Interviewer: A glutamate sits amid the hydrophobic side chains of this helical site, on an Hpt domain-containing protein from an unclassified Caulobacter. The binder is a nanobody.

The target sequence is: MSELEDRFEALKRRFAARCAEDLPVIERALADPKAVSAEDLRFVVHRLSGAAGTFGFAELSAAAGEADDLLVADKSVPPDVLGRVAELTGAVMRDFGT

The starting nanobody is: EVQLVESGGGLVQTGGSLRLSCTASGSLSSFLIIGWYRQVPGTQYELVAGIGFLGKKFYEDSVKGRFTISRDNAKNTLYLQMNSLKPEDTGMYYCAGFLLFTLEFSWGQGTQVTVSS

Structure prediction before any mutation:
Amino acid sequence: MSELEDRFEALKRRFAARCAEDLPVIERALADPKAVSAEDLRFVVHRLSGAAGTFGFAELSAAAGEADDLLVADKSVPPDVLGRVAELTGAVMRDFGT
Amino acid sequence: EVQLVESGGGLVQTGGSLRLSCTASGSLSSFLIIGWYRQVPGTQYELVAGIGFLGKKFYEDSVKGRFTISRDNAKNTLYLQMNSLKPEDTGMYYCAGFLLFTLEFSWGQGTQVTVSS
């Protein structure tokens, strides 16, 4: 087993830990839109889109990117888009046994 | 389609307690976030308390320390323990959650909570 593969897996686990911090923010925004500012939500989905793409979670990267694009355009994020981001974020964490 | 049925509302004096129950017709794991909303007459719905996908609990600031949300997955039941009730807690309380399968909210019919002075 190469040392490079070990390092990559460690970074993926750190990404999964980040998802645990991001998911509650997304869930709160879905359940109670006024509780999470557009700025705070954008920060989360923008970062999530980039990181997910790096680690091969293409569906999550795309969904978070769609939410980010809407927020950049000063539009609200439809519940189905935000719910999809949350679902896929949770799935990453389930894959790592959390 | 998962149905939600609330119970446990009623009339109580200031300082009293009530426990609301919400029974789901299917598994609670079908919901991304599920919780309790309230509507004071003439106002919009407010999230009172919720439980997220990984068990994270959320509370509106005005109820923190007084209300406790919990769930019993074996009974497919969500609870809201309401302590130290105040007249401003009066309203119609709804159980609602975001269904993962349909990507839409499902709402119960509501249960009335009335807190007298």

How does it meet that glutamate?

Designer: Target E27 hydrogen-bonds to the backbone of binder F53, with binder I33 and F58 packed against it. Numbering is sequential along each chain, with no antibody scheme. All structures and binding effects here are computed predictions, not experimental findings.

Interviewer: The first round is L103->K in CDR3, where the leucine touches target D80. What would you expect?

Designer: Stronger predicted binding, so this becomes the working design. The lysine keeps that contact, reaches target R84 and forms a salt bridge with E87. That charge pairing probably explains the gain.

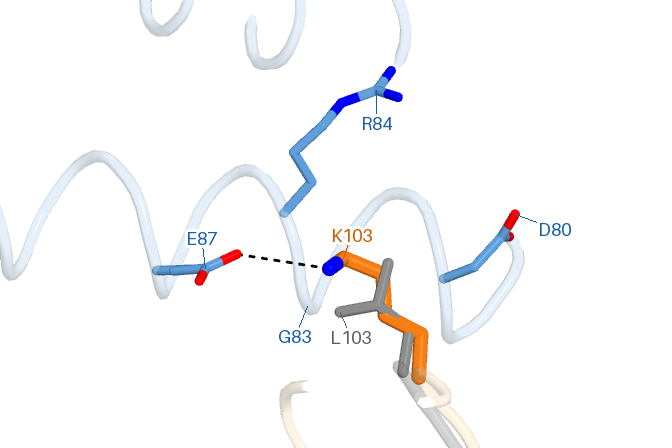
L103->K, with the old side chain gray, the new one orange, and target D80, G83, R84 and E87 blue. Only one of the repeated predictions is pictured each time, with dashes for its possible hydrogen bonds; the description keeps to bonds found in a majority of the models.

Interviewer: F58 in CDR2 lies against target P24, E27 and R28, and L100 in CDR3 against E87. Which way do F58->Y and L100->Y together push binding?

Designer: Downward, in the prediction, so both are dropped. Each tyrosine hydrogen-bonds to its neighboring glutamate, but Y58 loses target R28, and binder L32 loses A86. The new bonds may not repay the lost packing, though neither substitution can be blamed alone.

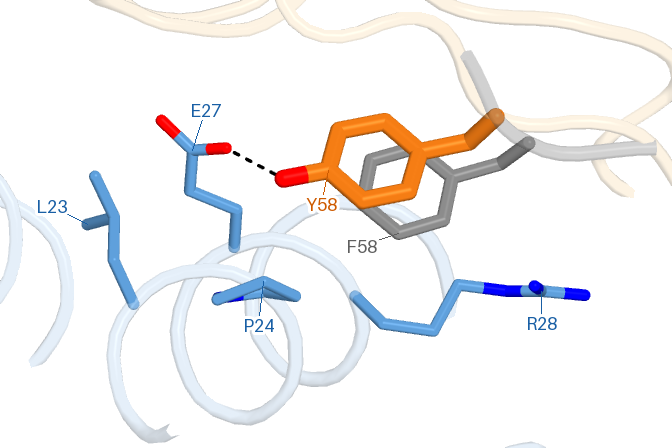
F58->Y beside target L23, P24, E27 and R28.

Interviewer: L54 in CDR2 touches target L23 and M93. What's the verdict on L54->M?

Designer: No real predicted change, so leucine stays. Methionine keeps M93 and loses L23, perhaps a near-even trade between similar hydrophobic side chains.

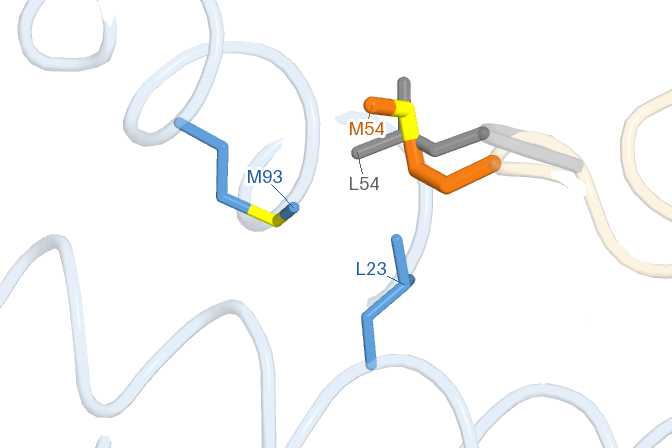
L54->M beside target L23 and M93.

Interviewer: L32 in CDR1 rests on target A86. Does binding rise after L32->K?

Designer: No, it is predicted to fall sharply, and leucine stays. The model finds no reliable placement for the nanobody. Burying a charge against a nonpolar patch is a plausible cause.

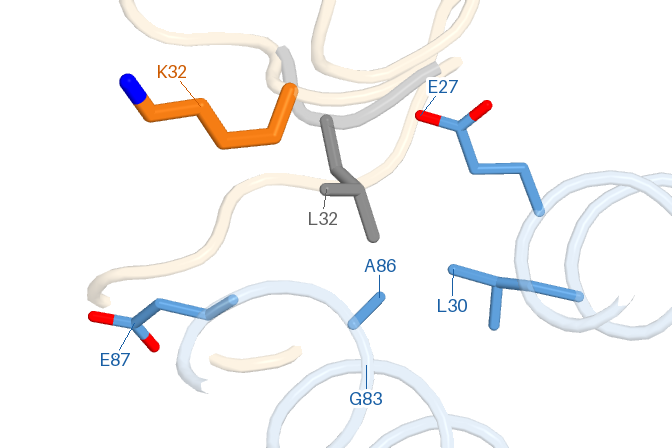
L32->K with target E27, L30, G83, A86 and E87.

Interviewer: Is F58->L a gain or a loss, replacing the ring against target P24, E27 and R28?

Designer: A large predicted loss, so the ring stays. Leucine holds only E27, and binder K103 loses its salt bridge. The smaller side chain apparently cannot span this stretch of helix.

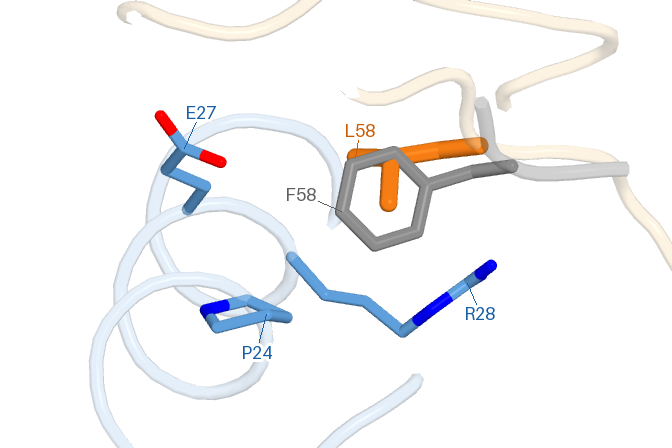
F58->L beside target P24, E27 and R28.

Interviewer: F98 in CDR3 contacts target L30, P79 and G83. If the working design acquires F98->Q, where does binding move?

Designer: Far downward, the model suggests, and we keep F98. No dependable pose emerges. Glycine leaves the helix surface open for a flat ring, and polar glutamine is probably a poor replacement there.

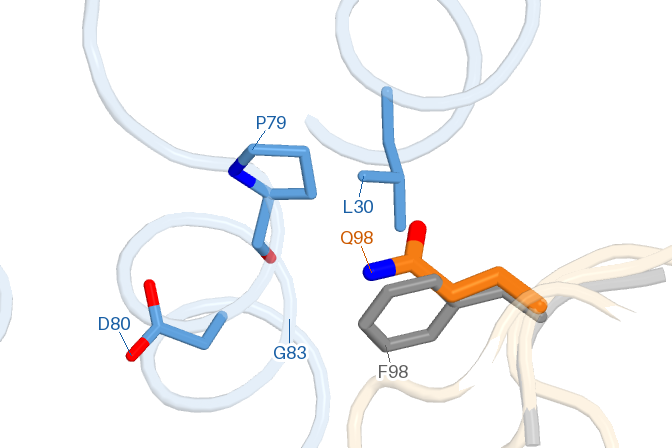
F98->Q, laid onto the earlier design's pose, with target L30, P79, D80 and G83.

Interviewer: K56 in CDR2 touches target P24, and F105 in CDR3 touches L30. What would you expect from K56->A with F105->W?

Designer: Stronger predicted binding, and both carry forward. Alanine still meets P24, while tryptophan covers L30 and A31. Binder I33 also gains target L30, and binder K103 gains G83. The broader ring may cover more nonpolar surface, but the two effects aren't separated.

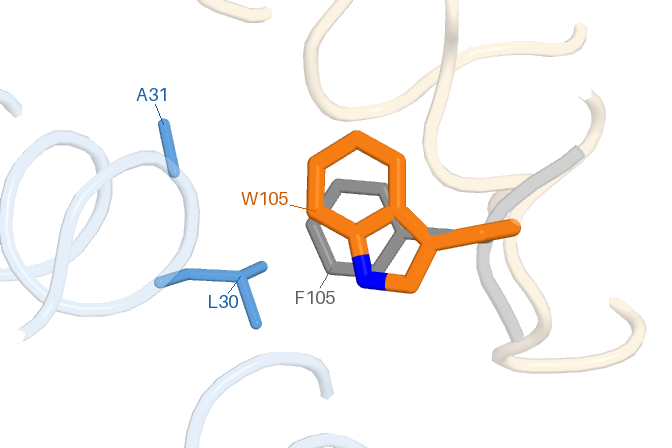
F105->W beside target L30 and A31.

Interviewer: Binder L32 now sits on target G83 and A86. In which direction does L32->F push binding?

Designer: Steeply downward, as modelled, so it is discarded. The ring touches target A86 and E87, while binder A56 and F58 lose P24, and F58 also loses E27. Extra bulk here may lever CDR2 away.

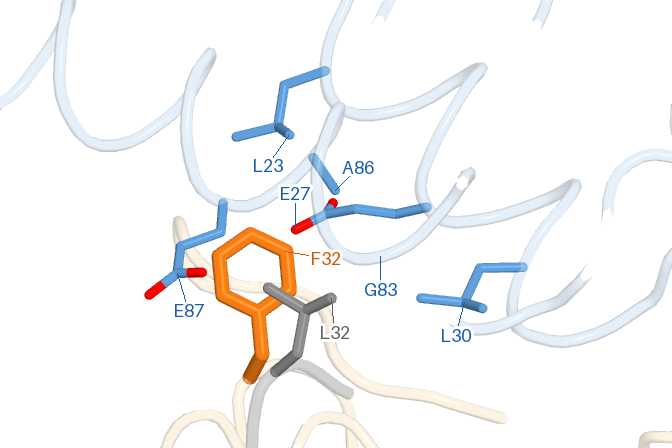
L32->F with target L23, E27, L30, G83, A86 and E87.

Interviewer: In the working design, F53 in CDR2 holds target E27 through its backbone. What's the verdict on F53->L?

Designer: Favorable: predicted binding strengthens, and leucine is kept. The backbone hydrogen bond persists, needing no ring. The contacts don't explain the improvement.

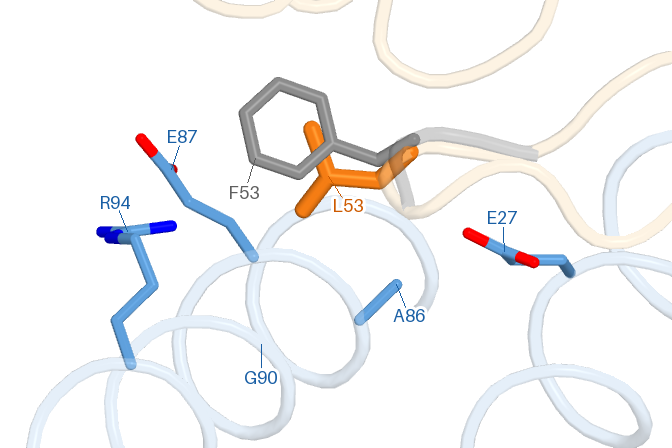
F53->L with target E27, A86, E87, G90 and R94.

Interviewer: Binder L54 touches target L23 and M93, L100 touches target E87, and F101 in CDR3 has no steady partner. Does binding rise after L54->M, L100->I and F101->K?

Designer: Yes, it rises in the prediction, and all three are adopted. M54 adds target R94, I100 keeps E87, and K101 still has no steady partner. Binder L32 also reaches E87. Since L54->M alone is neutral in an earlier background, the gain may depend on its companions or the changed surroundings.

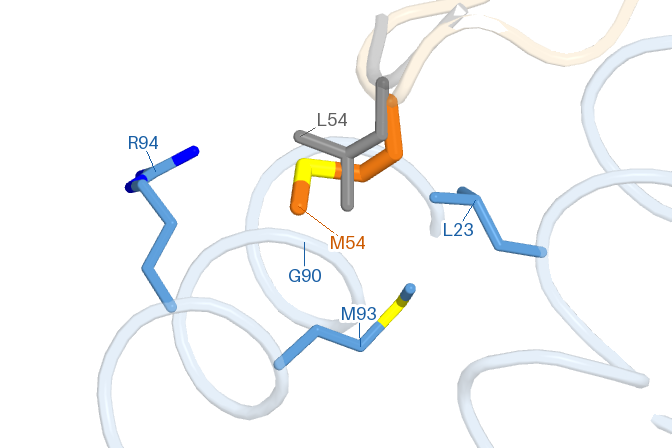
L54->M with target L23, G90, M93 and R94.

Interviewer: G52 in CDR2 only grazes target E27. Is G52->Y a gain or a loss?

Designer: A heavy predicted loss, so glycine stays. The complex has no trustworthy arrangement to inspect. There may be no room for a side chain next to the backbone bond to E27.

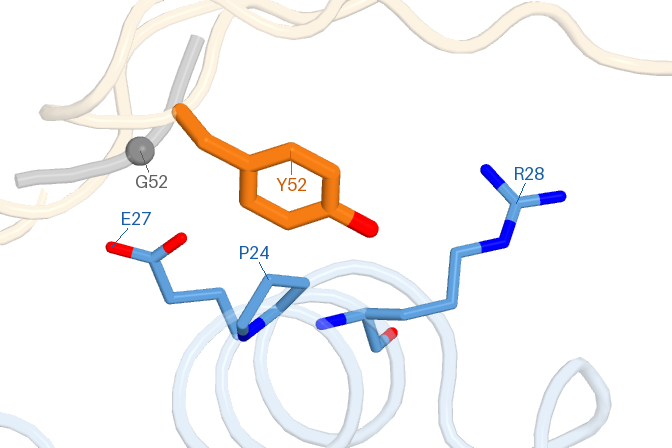
G52->Y beside target P24, E27 and R28.

Interviewer: Binder L32 now contacts target G83, A86 and E87. Suppose the working design takes L32->Y: where does binding go?

Designer: Far downward, by the model, and leucine remains. Tyrosine reaches target L30 but leaves A86, while binder A56, F98 and I100 lose P24, G83 and E87 respectively. Like phenylalanine, it seems too bulky to let its neighbors settle.

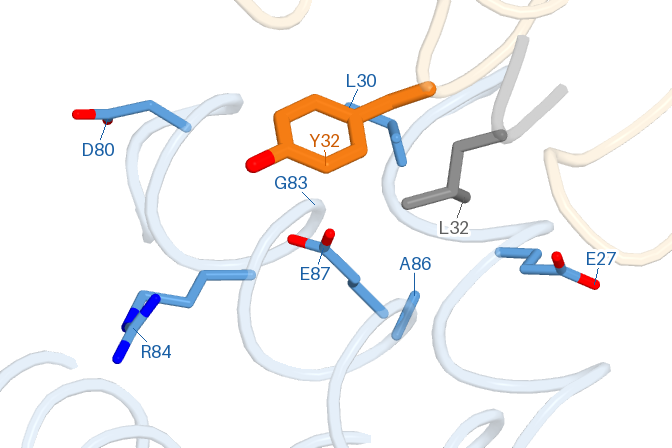
L32->Y with target E27, L30, D80, G83, R84, A86 and E87.

Interviewer: Binder I100 leans on target E87. What would you expect from I100->P?

Designer: Weaker predicted binding, so isoleucine stays. Proline still touches E87, but binder F98 and K103 lose target G83, and K103 also loses R84. Its constrained backbone may reshape CDR3.

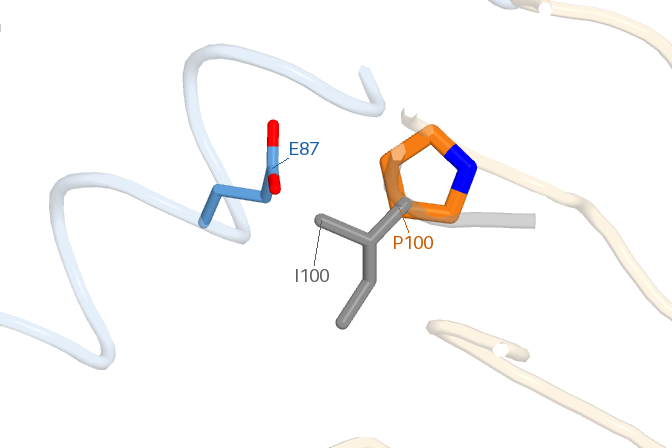
I100->P beside target E87.

Interviewer: The next round combines L32->F, I33->Q and K103->R. L32 touches target G83, A86 and E87; its CDR1 neighbor I33 touches E27, L30 and A31; K103 lies along D80, G83 and R84 and pairs with E87. Which way is binding pushed?

Designer: Sharply downward in the prediction, and none is kept. No convincing pose remains. L32->F is damaging alone and could account for this, so we learn little about the other two.

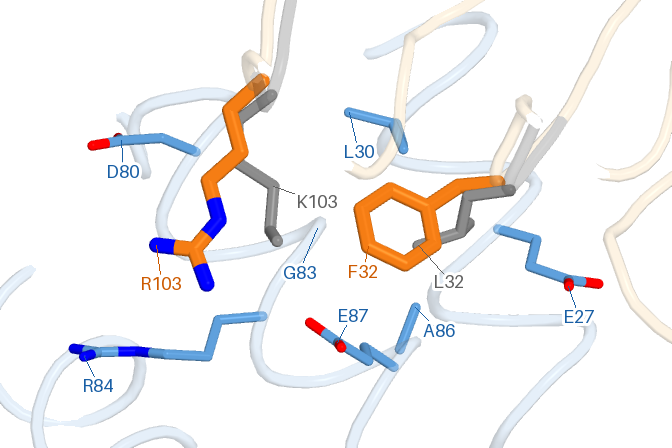
L32->F and K103->R with target E27, L30, D80, G83, R84, A86 and E87.

Interviewer: Binder L53 makes the backbone bond to target E27. What's the verdict on L53->R?

Designer: Unfavorable: weaker modelled binding, so leucine stays. The bond survives, but arginine lies near target R94, where like charges probably repel. Binder I33, L47 and M54 also lose target L30, R28 and M93 respectively.

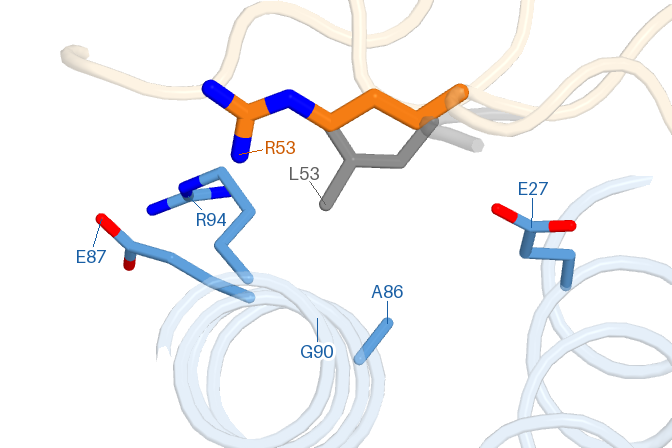
L53->R with target E27, A86, E87, G90 and R94.

Interviewer: Binder I33 spans target E27, L30 and A31. Does binding rise after I33->T?

Designer: No, it is predicted to fall, and isoleucine is retained. Threonine touches only L30, and is probably too short and polar to fill that space.

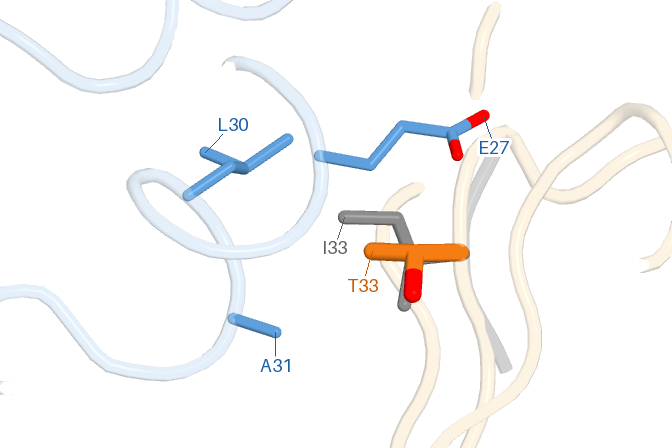
I33->T beside target E27, L30 and A31.

Interviewer: In CDR2, G52 brushes target E27, F58 covers P24, E27 and R28, and Y59 just reaches R28. Are G52->S, F58->Y and Y59->R together a gain or a loss?

Designer: A large predicted loss, leaving the working design unchanged. The model cannot settle on a placement. Serine might crowd target E27, tyrosine might disturb the packing, or arginine might repel R28, but this round cannot distinguish them.

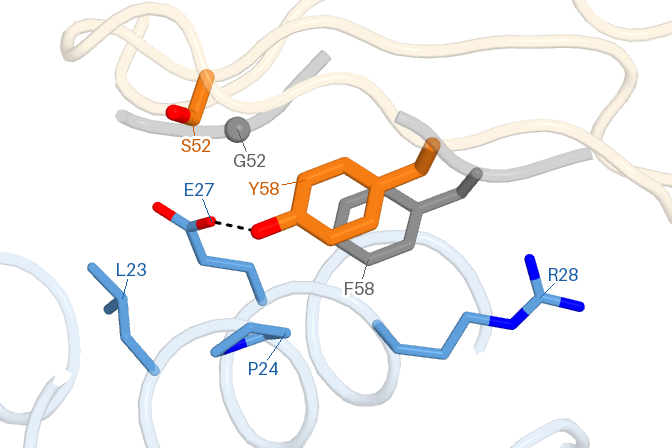
F58->Y and G52->S with target L23, P24, E27 and R28.

Interviewer: Which design is best overall?

Designer: The one carrying F53->L, L54->M, K56->A, L100->I, F101->K, L103->K and F105->W. It is predicted to bind far better than the start, with a confidently modelled interface.

Its sequence is: EVQLVESGGGLVQTGGSLRLSCTASGSLSSFLIIGWYRQVPGTQYELVAGIGLMGAKFYEDSVKGRFTISRDNAKNTLYLQMNSLKPEDTGMYYCAGFLIKTKEWSWGQGTQVTVSS

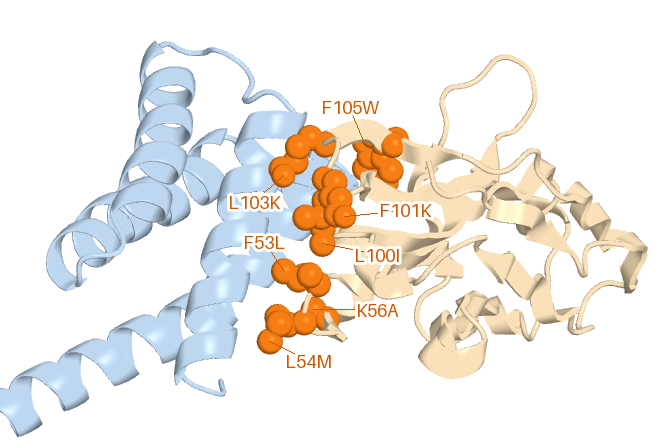
The final complex, with the target pale blue, the binder pale orange, and side chains that differ from the start as orange spheres.

Interviewer: What does this target want from a binder?

Designer: The predictions favor closely fitted hydrophobic packing across its helices. That means leucine at binder position 32 against target G83, A86 and E87, and isoleucine at 33 against E27, L30 and A31. Phenylalanine suits binder 58, over target P24, E27 and R28, and binder 98, over L30, P79 and G83. Tryptophan at 105, alanine at 56, methionine at 54 and isoleucine at 100 also fit, though their gains appear only in combinations.

For polar anchors, the predictions favor lysine at binder 103 pairing with target E87, and the backbone bond from binder 53 to target E27, with leucine the best side chain tried there. Framework Y37 also hydrogen-bonds to the backbone of target A31, though no round tests it.

On the binder, they argue against a ring or lysine at 32, a smaller side chain at 33 or 58, glutamine at 98, proline at 100, and positive charge at 53 near target R94. Glycine looks safest at 52. New hydrogen bonds appear to be a poor bargain when existing packing is lost along with them.